The target is ThiS, a small sulfur carrier protein from bacterial thiamine biosynthesis. The site considered here lies where a helix meets neighbouring strands and loops, and the binder is a nanobody of 123 residues. All structures and binding effects below come from computation, not from experiment.

The target's sequence is: MTDTISITLNGERHVLARPTTARDLVSGLVDKDIAVDGTSVDGTRLGIALAVDGEVIRRGKWSDFTLAEGHSVDIVTAVQGG

The nanobody starts as: QVQLVESGGGLVQAGGSLRLSCTASGRTSSILAMAWFRQAPGKERDRVSAINRVLGLAWYHDSVKGRFTISRDNAKNTVYLQMNSLKPEDTAVYYCAADTLFTGSGVREFDYWGQGTQVTVSS

Predicted complex (target, then binder):
């Protein structure tokens, strides 16, 4: 392994920088700054749920969860569906 | 390695429409997001629109909201920019860009770029 990891994200393989936390992943996907506790910079709560290998990672823990090679990550937007 | 090729630019009258296409090749499964940027002479390159490959979330610069629509066809590794109600101010070289790597800062960085396609809107 070098300076990257490979994960499965919503069923497709993706290569990420090492290290990448769950918070980093969410920030890159939604193009917003993420506060330490998972709240957006302007205080608006994100409508995103995230699970790694089937276990939900709570928003307050995203910055403490470092993704690793082979993780299976599922991300959905809450209340955005129809 | 990802290569991006744009098409669909041209000359159009104000009020008209154009559709830009950008097709990616190479390691396309590593793409997290694709975007359109534009640069007019003497101005900085500005992000016009972006679309998330994973969630399908779209972002638009305020100056194009309601007029431009970004869409994707993941099977073809292609994104489209439908540009309606074009104004002379939209005249620029439009660049396709791809983001394959998160930096961890929450700022999206685009590490692959196309050659650009000229869009000219006459008054």
């Amino acid at each position: 392994m070098t300076d990257t990891i490979s994960i499965t994200l919503n069923g497709e393989r993706h290569v990420l920088a090492r290290p990448t936390t769950a918070r980093d992943l969410v920030s890159g996907l939604v193009d917003k700054d993420i506060a330490v506790d998972g709240t957006s910079v302007d205080g608006t709560r994100l409508g995103i749920a995230l699970a790694v290998d089937g276990e939900v990672i709570r928003r307050g823990k995203w910055s403490d969860f470092t993704l690793a090679e082979g993780h299976s990550v599922d991300i959905v937007t809450a209340v955005q569906g129809g | 390695q990802v290569q991006l090729v744009e098409s669909g630019g041209g000359l159009v009258q104000a009020g008209g429409s154009l559709r830009l296409s950008c097709t990616a090749s190479g390691r396309t499964s590593s793409i997290l997001a694709m975007a359109w940027f534009r640069q007019a002479p003497g101005k900085e390159r500005d992000r016009v629109s972006a679309i998330n490959r994973v969630l399908g979330l779209a972002w638009y610069h305020d100056s194009v909201k309601g007029r431009f629509t970004i869409s994707r066809d993941n099977a073809k590794n292609t994104v489209y920019l439908q540009m309606n109600s074009l104004k002379p101010e939209d005249t620029a070289v439009y660049y396709c860009a791809a983001d394959t790597l998160f930096t961890g800062s929450g700022v999206r960085e685009f590490d692959y770029w196309g050659q650009g396609t000229q869009v000219t809107v006459s008054s």

Residues are numbered sequentially along each chain, not by an antibody scheme. Each round mutates the reference, meaning the best design so far. The first reference is the starting nanobody, which has no reliable modelled position on ThiS.

What happens with Leu32Phe in CDR1 and Leu57Thr in CDR2? Predicted binding is stronger, and the pair becomes the reference. The nanobody now settles into place, with Phe32 against the target's His14, Leu25 and Leu29, and Thr57 against its Val30. An aromatic ring plausibly suits that largely hydrophobic patch, but neither mutation is tested alone.

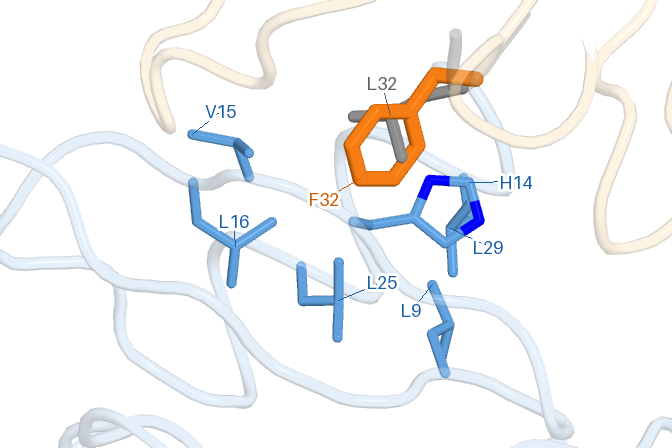
Leu32Phe near the target's His14, Leu25 and Leu29, with the old side chain gray, the new one orange and target residues blue. Each close-up shows one of several predicted models, with close polar atoms joined by dashes; the discussion ignores those that don't recur across predictions.

How does Phe102Trp in CDR3 fare? It is expected to be a weaker binder. Phe102 makes backbone-to-backbone hydrogen bonds with the target's Val15 and Ala17, and lies against Leu16, Thr20, Asp24, Leu25 and Gly28. With tryptophan, the model no longer places the nanobody reliably, perhaps because the double ring is too large for this space.

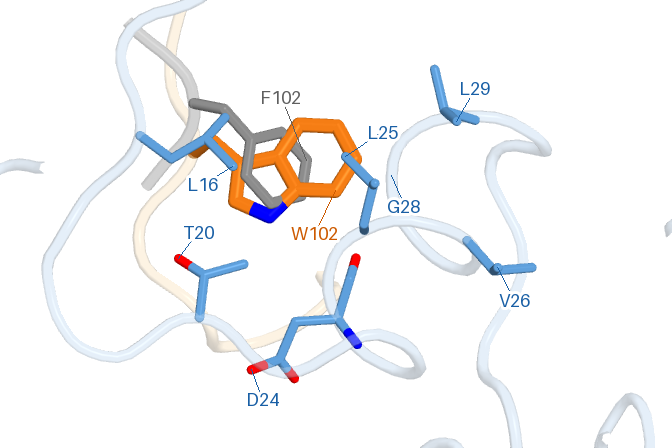
Phe102Trp among the target's Leu16, Thr20, Asp24, Leu25 and Gly28.

And Leu101Val, one position earlier? The predicted effect is positive, so valine stays. Leucine touches the target's Val15 and Leu16, whereas valine touches only Val15. Losing a contact does not explain a gain, but valine favors extended backbones and may help its neighbour pair with the target's strand.

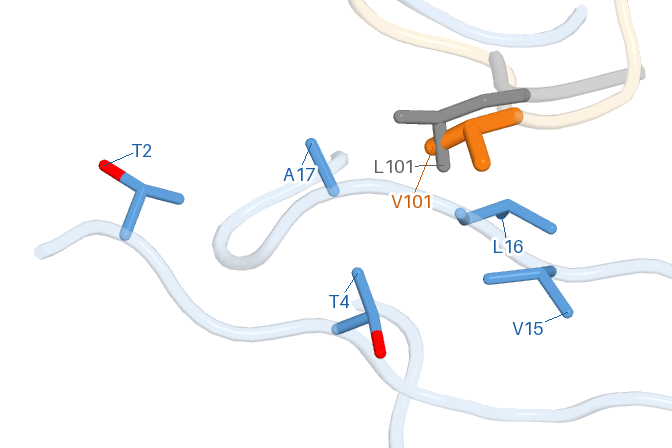
Leu101Val beside the target's Val15 and Leu16.

What does Gly104Pro do in the same loop? Predicted binding strengthens, and the reference takes the proline. Glycine has no consistent contact, while proline rests on the target's Asp24, although the nanobody's Trp59 loses touch with the target's Asp31. Proline also restricts the backbone, which may hold CDR3 in a useful shape.

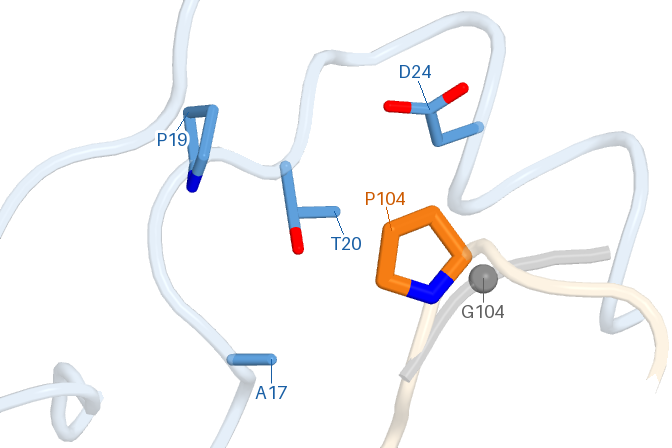
Gly104Pro near the target's Pro19, Thr20 and Asp24.

Does Ser30Leu in CDR1 make a difference? Predicted binding is about the same, and serine remains. Both side chains only graze the target's Arg13 and His14, so the extra hydrophobic bulk seems to find little to cover.

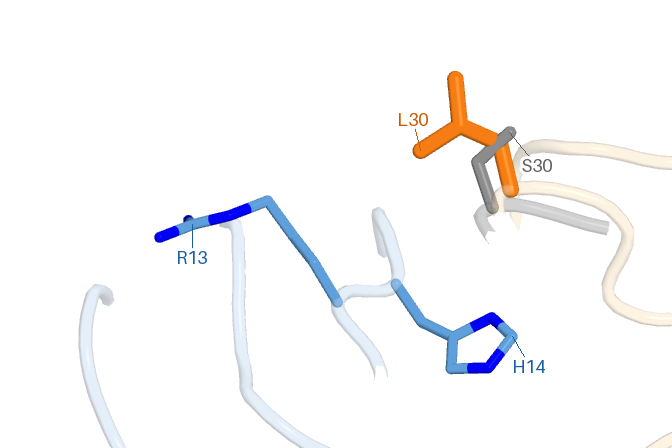
Ser30Leu beside the target's Arg13 and His14.

What about Leu55Ile in CDR2 together with Val101Asn and Arg108Ser in CDR3? This variant is expected to be a far weaker binder, and its placement becomes uncertain. In the reference, Leu55 meets the target's Leu29 and Thr77, Val101 meets Val15, and Arg108 brushes Gly28. Putting polar asparagine against a valine is a plausible cause, though the three mutations cannot be separated here.

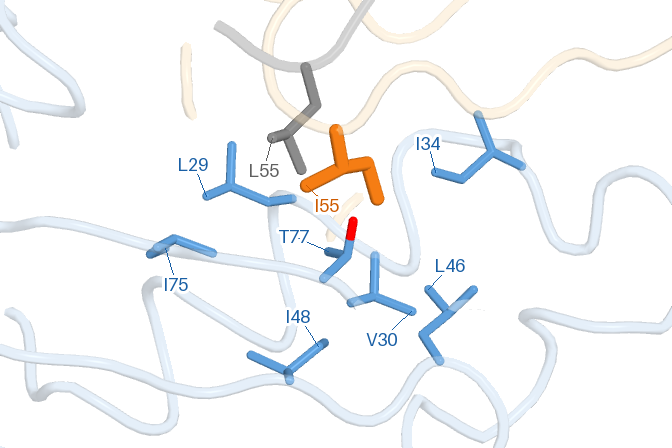
Leu55Ile near the target's Leu29, Ile75 and Thr77.

How does the nanobody respond to Phe32Tyr? The predicted effect is negative. Phenylalanine sits against the target's Leu25 and Leu29, but tyrosine loses both and only skims His14. Its added hydroxyl is probably hard to accommodate among the leucines.

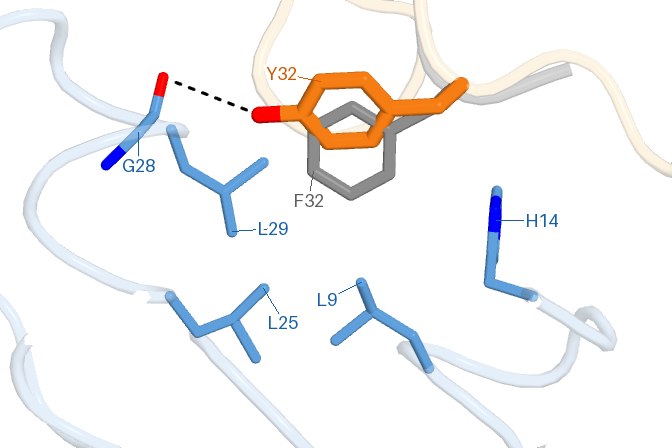
Phe32Tyr near the target's His14, Leu25 and Leu29.

What comes of combining Val54Ile in CDR2 with Phe102Val and Ser105Arg in CDR3? Predicted binding holds roughly level, and the reference stands. Ile54 adds the target's His14 to valine's contacts with Leu9 and Leu29. Val102 keeps the backbone hydrogen bonds but, of the ring's packing partners, retains only Leu16. Arg105 brushes the target's Ser27 and Asp33, where serine has no lasting contact.

Elsewhere, the nanobody's Phe32 reaches the target's Leu9 and Gly28, and its Arg47 forms a salt bridge with Asp31, while its Asn52 loses a hydrogen bond to the backbone of Leu29. Gains and losses may cancel.

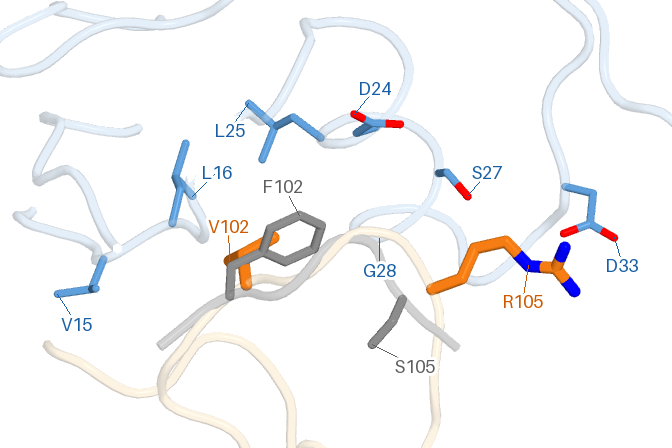
Phe102Val and Ser105Arg with the target's Leu16, Asp24, Leu25, Ser27 and Asp33.

Where does Leu55Met lead? The predicted effect is neutral, so leucine is kept. Methionine still touches the target's Leu29 but gives up Thr77, suggesting that this position tolerates some variety in hydrophobic shape.

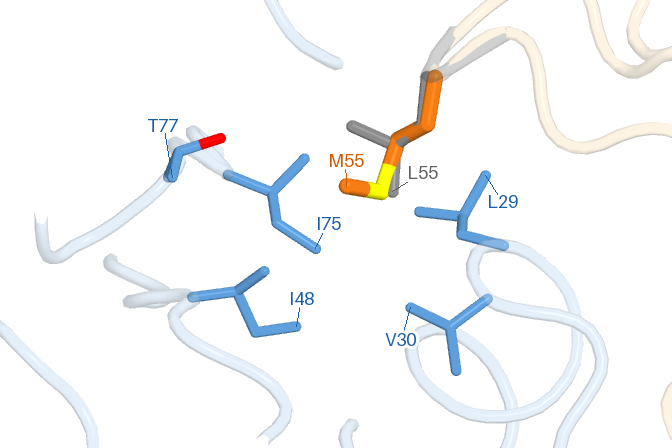
Leu55Met near the target's Leu29 and Thr77.

What if Val54Ile and Leu55Ile come with Glu109Gly in CDR3? The result is expected to be a stronger binder, and all three carry forward. Ile54 again covers the target's Leu9, His14 and Leu29, while Ile55 keeps leucine's contacts with Leu29 and Thr77. Position 109 has no regular partner before or after, and the nanobody's Trp59 returns to the target's Asp31. Fuller packing at 54 may help, but no single mutation can be credited.

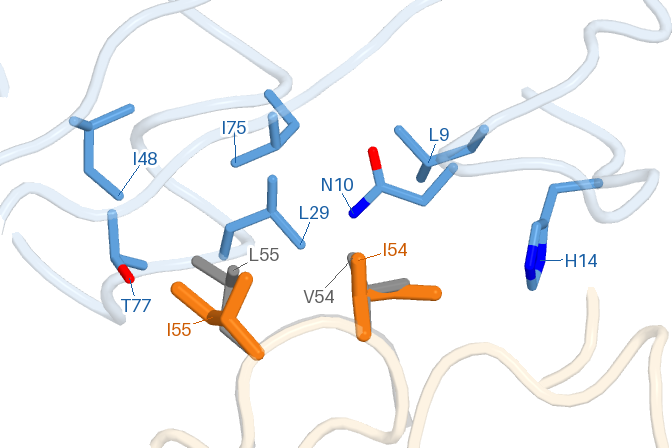
Val54Ile and Leu55Ile with the target's Leu9, His14, Leu29 and Thr77.

How do Arg53Tyr in CDR2 and Val101Trp and Pro104Gln in CDR3 work together? Predicted binding is much weaker, with no dependable model of the complex. The mutations remove Arg53's salt bridge to the target's Glu12, put a bulky ring where valine meets Val15, and replace the proline resting on Asp24. Any of these could contribute.

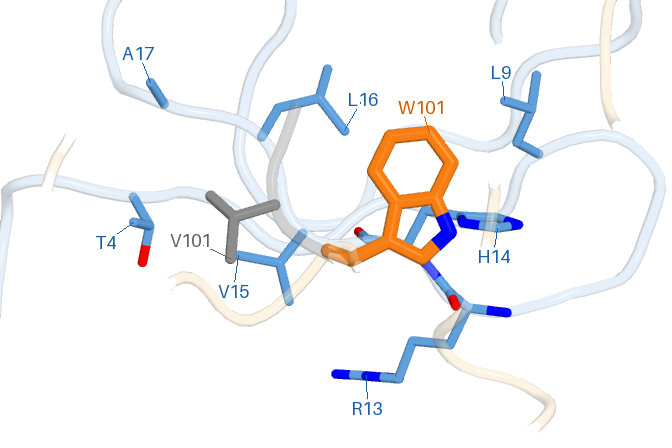
Val101Trp, laid onto the earlier design's pose, near the target's Val15 and Leu16.

What does Ser105Arg do on its own? The predicted effect is positive, and arginine joins the reference. Neither residue keeps a contact with the target here, so the contacts offer no explanation.

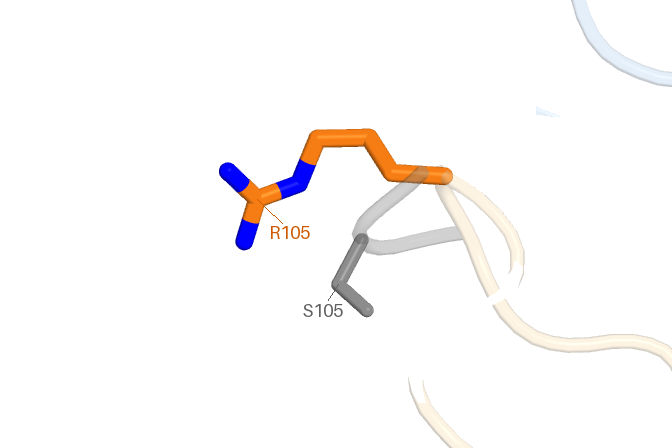
Ser105Arg, with no target residue close enough to be drawn.

What follows from pairing Ile55Leu with Phe102Val? Predicted binding weakens. Leu55 adds the target's Ile75 to Leu29 and Thr77. Val102 keeps the backbone bonds and Leu16 but lets go of Thr20, Asp24, Leu25 and Gly28. As in the earlier Val102 variant, the nanobody's Phe32 and Arg47 gain contacts and Asn52 loses its hydrogen bond. The missing ring may matter, but that earlier variant held level, so its effect probably depends on the accompanying mutations.

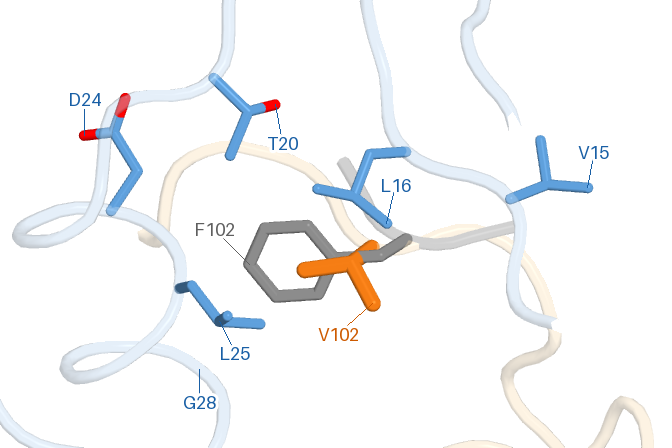
Phe102Val among the target's Leu16, Thr20, Asp24, Leu25 and Gly28.

How about Ser30Ile and Phe32Ile in CDR1 with Asn52Asp in CDR2? This is expected to be a much weaker binder, and it cannot be placed with confidence. Ser30 only grazes the target, so the other two are likelier causes. Isoleucine removes the ring lying on the target's Leu25 and Leu29, and aspartate, unlike asparagine, cannot donate a side-chain hydrogen bond to a backbone carbonyl such as Leu29's.

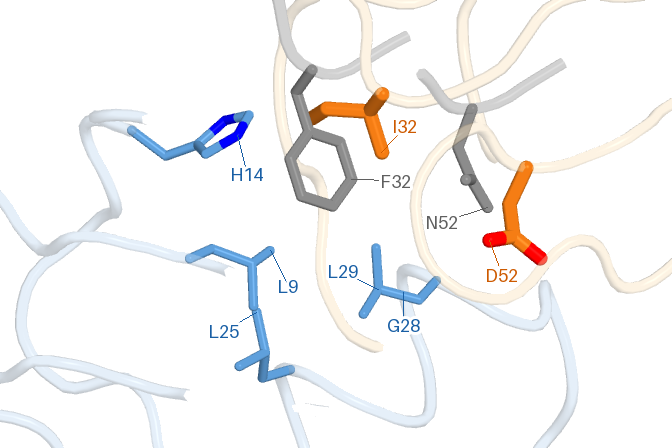
Phe32Ile and Asn52Asp near the target's His14, Leu25 and Leu29.

Does Ser29Lys in CDR1 change anything? Predicted binding is essentially unchanged, and the mutation is not kept. Serine skims the target's Glu12, Arg13 and His14, while lysine lies against Glu12. Despite their opposite charges, no salt bridge appears.

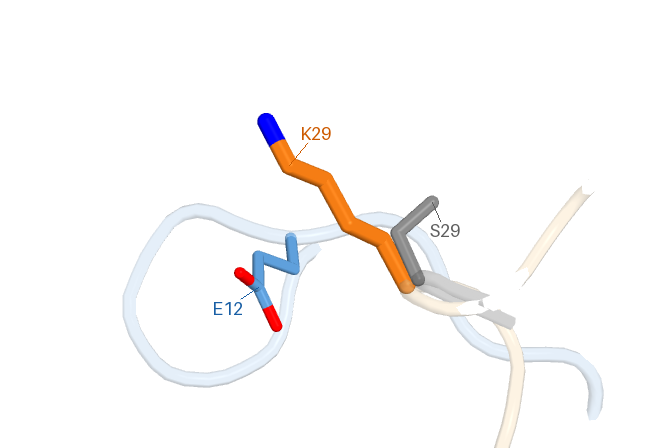
Ser29Lys beside the target's Glu12.

What is the effect of Thr103Gly in CDR3? Predicted binding is weaker. Threonine rests on the target's Ala17, which glycine hardly reaches. Glycine may also loosen the backbone right beside Phe102's hydrogen bonds.

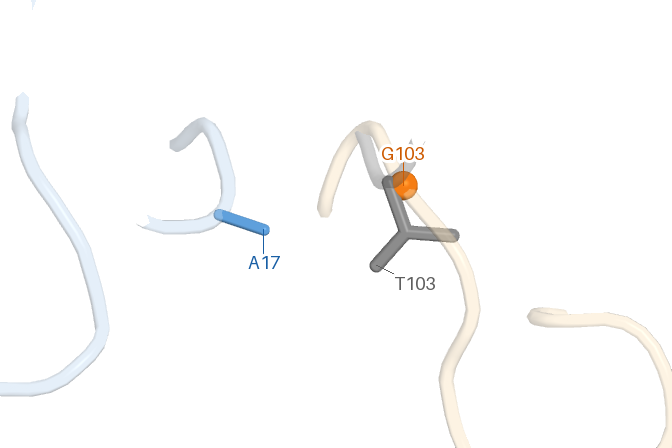
Thr103Gly beside the target's Ala17.

The best design overall is therefore the reference established by Ser105Arg. It carries Leu32Phe, Val54Ile, Leu55Ile, Leu57Thr, Leu101Val, Gly104Pro, Ser105Arg and Glu109Gly, has a confidently modelled interface, and is expected to bind far more strongly than the starting nanobody.

Its sequence is: QVQLVESGGGLVQAGGSLRLSCTASGRTSSIFAMAWFRQAPGKERDRVSAINRIIGTAWYHDSVKGRFTISRDNAKNTVYLQMNSLKPEDTAVYYCAADTVFTPRGVRGFDYWGQGTQVTVSS

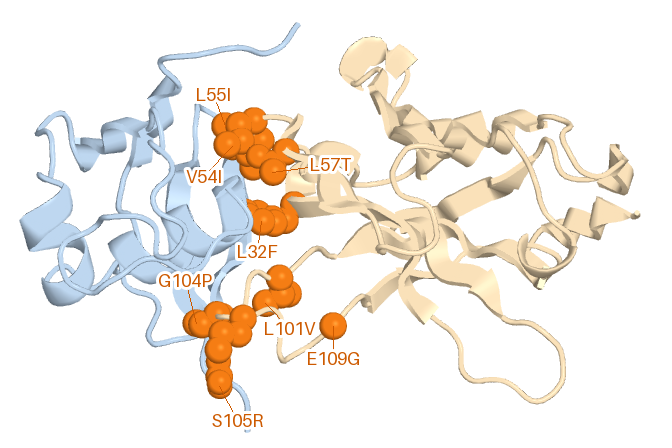
The final complex, with the target pale blue, the nanobody pale orange and side chains that differ from the start as orange spheres.

The predictions favor a binder that covers the target's Leu25 and Leu29 and pairs with its backbone at Val15 and Ala17. Phe32 covers the leucines, and hydrophobic side chains at 54 and 55, here isoleucines, extend the patch to the target's Leu9, His14 and Thr77. In CDR3, Phe102 supplies the backbone pairing and reaches across to the helix, flanked by compact Val101, Thr103 and rigid Pro104.

Around this core, the favored design has Asn52 and Thr57 hydrogen bonding to the target's Leu29 backbone, Arg53 pairing with Glu12, and Trp59 resting on Asp31, although none of these is tested alone. Arg105 is favored for reasons the contacts do not reveal, and the larger side chains tried at the nanobody's positions 29 and 30 bring no predicted gain. The predictions argue against tyrosine at 32, tryptophan at 102 and glycine at 103. Less certainly, since they appear only in combinations, they also discourage polar or very bulky residues at 101 and the loss of Asn52 or Arg53.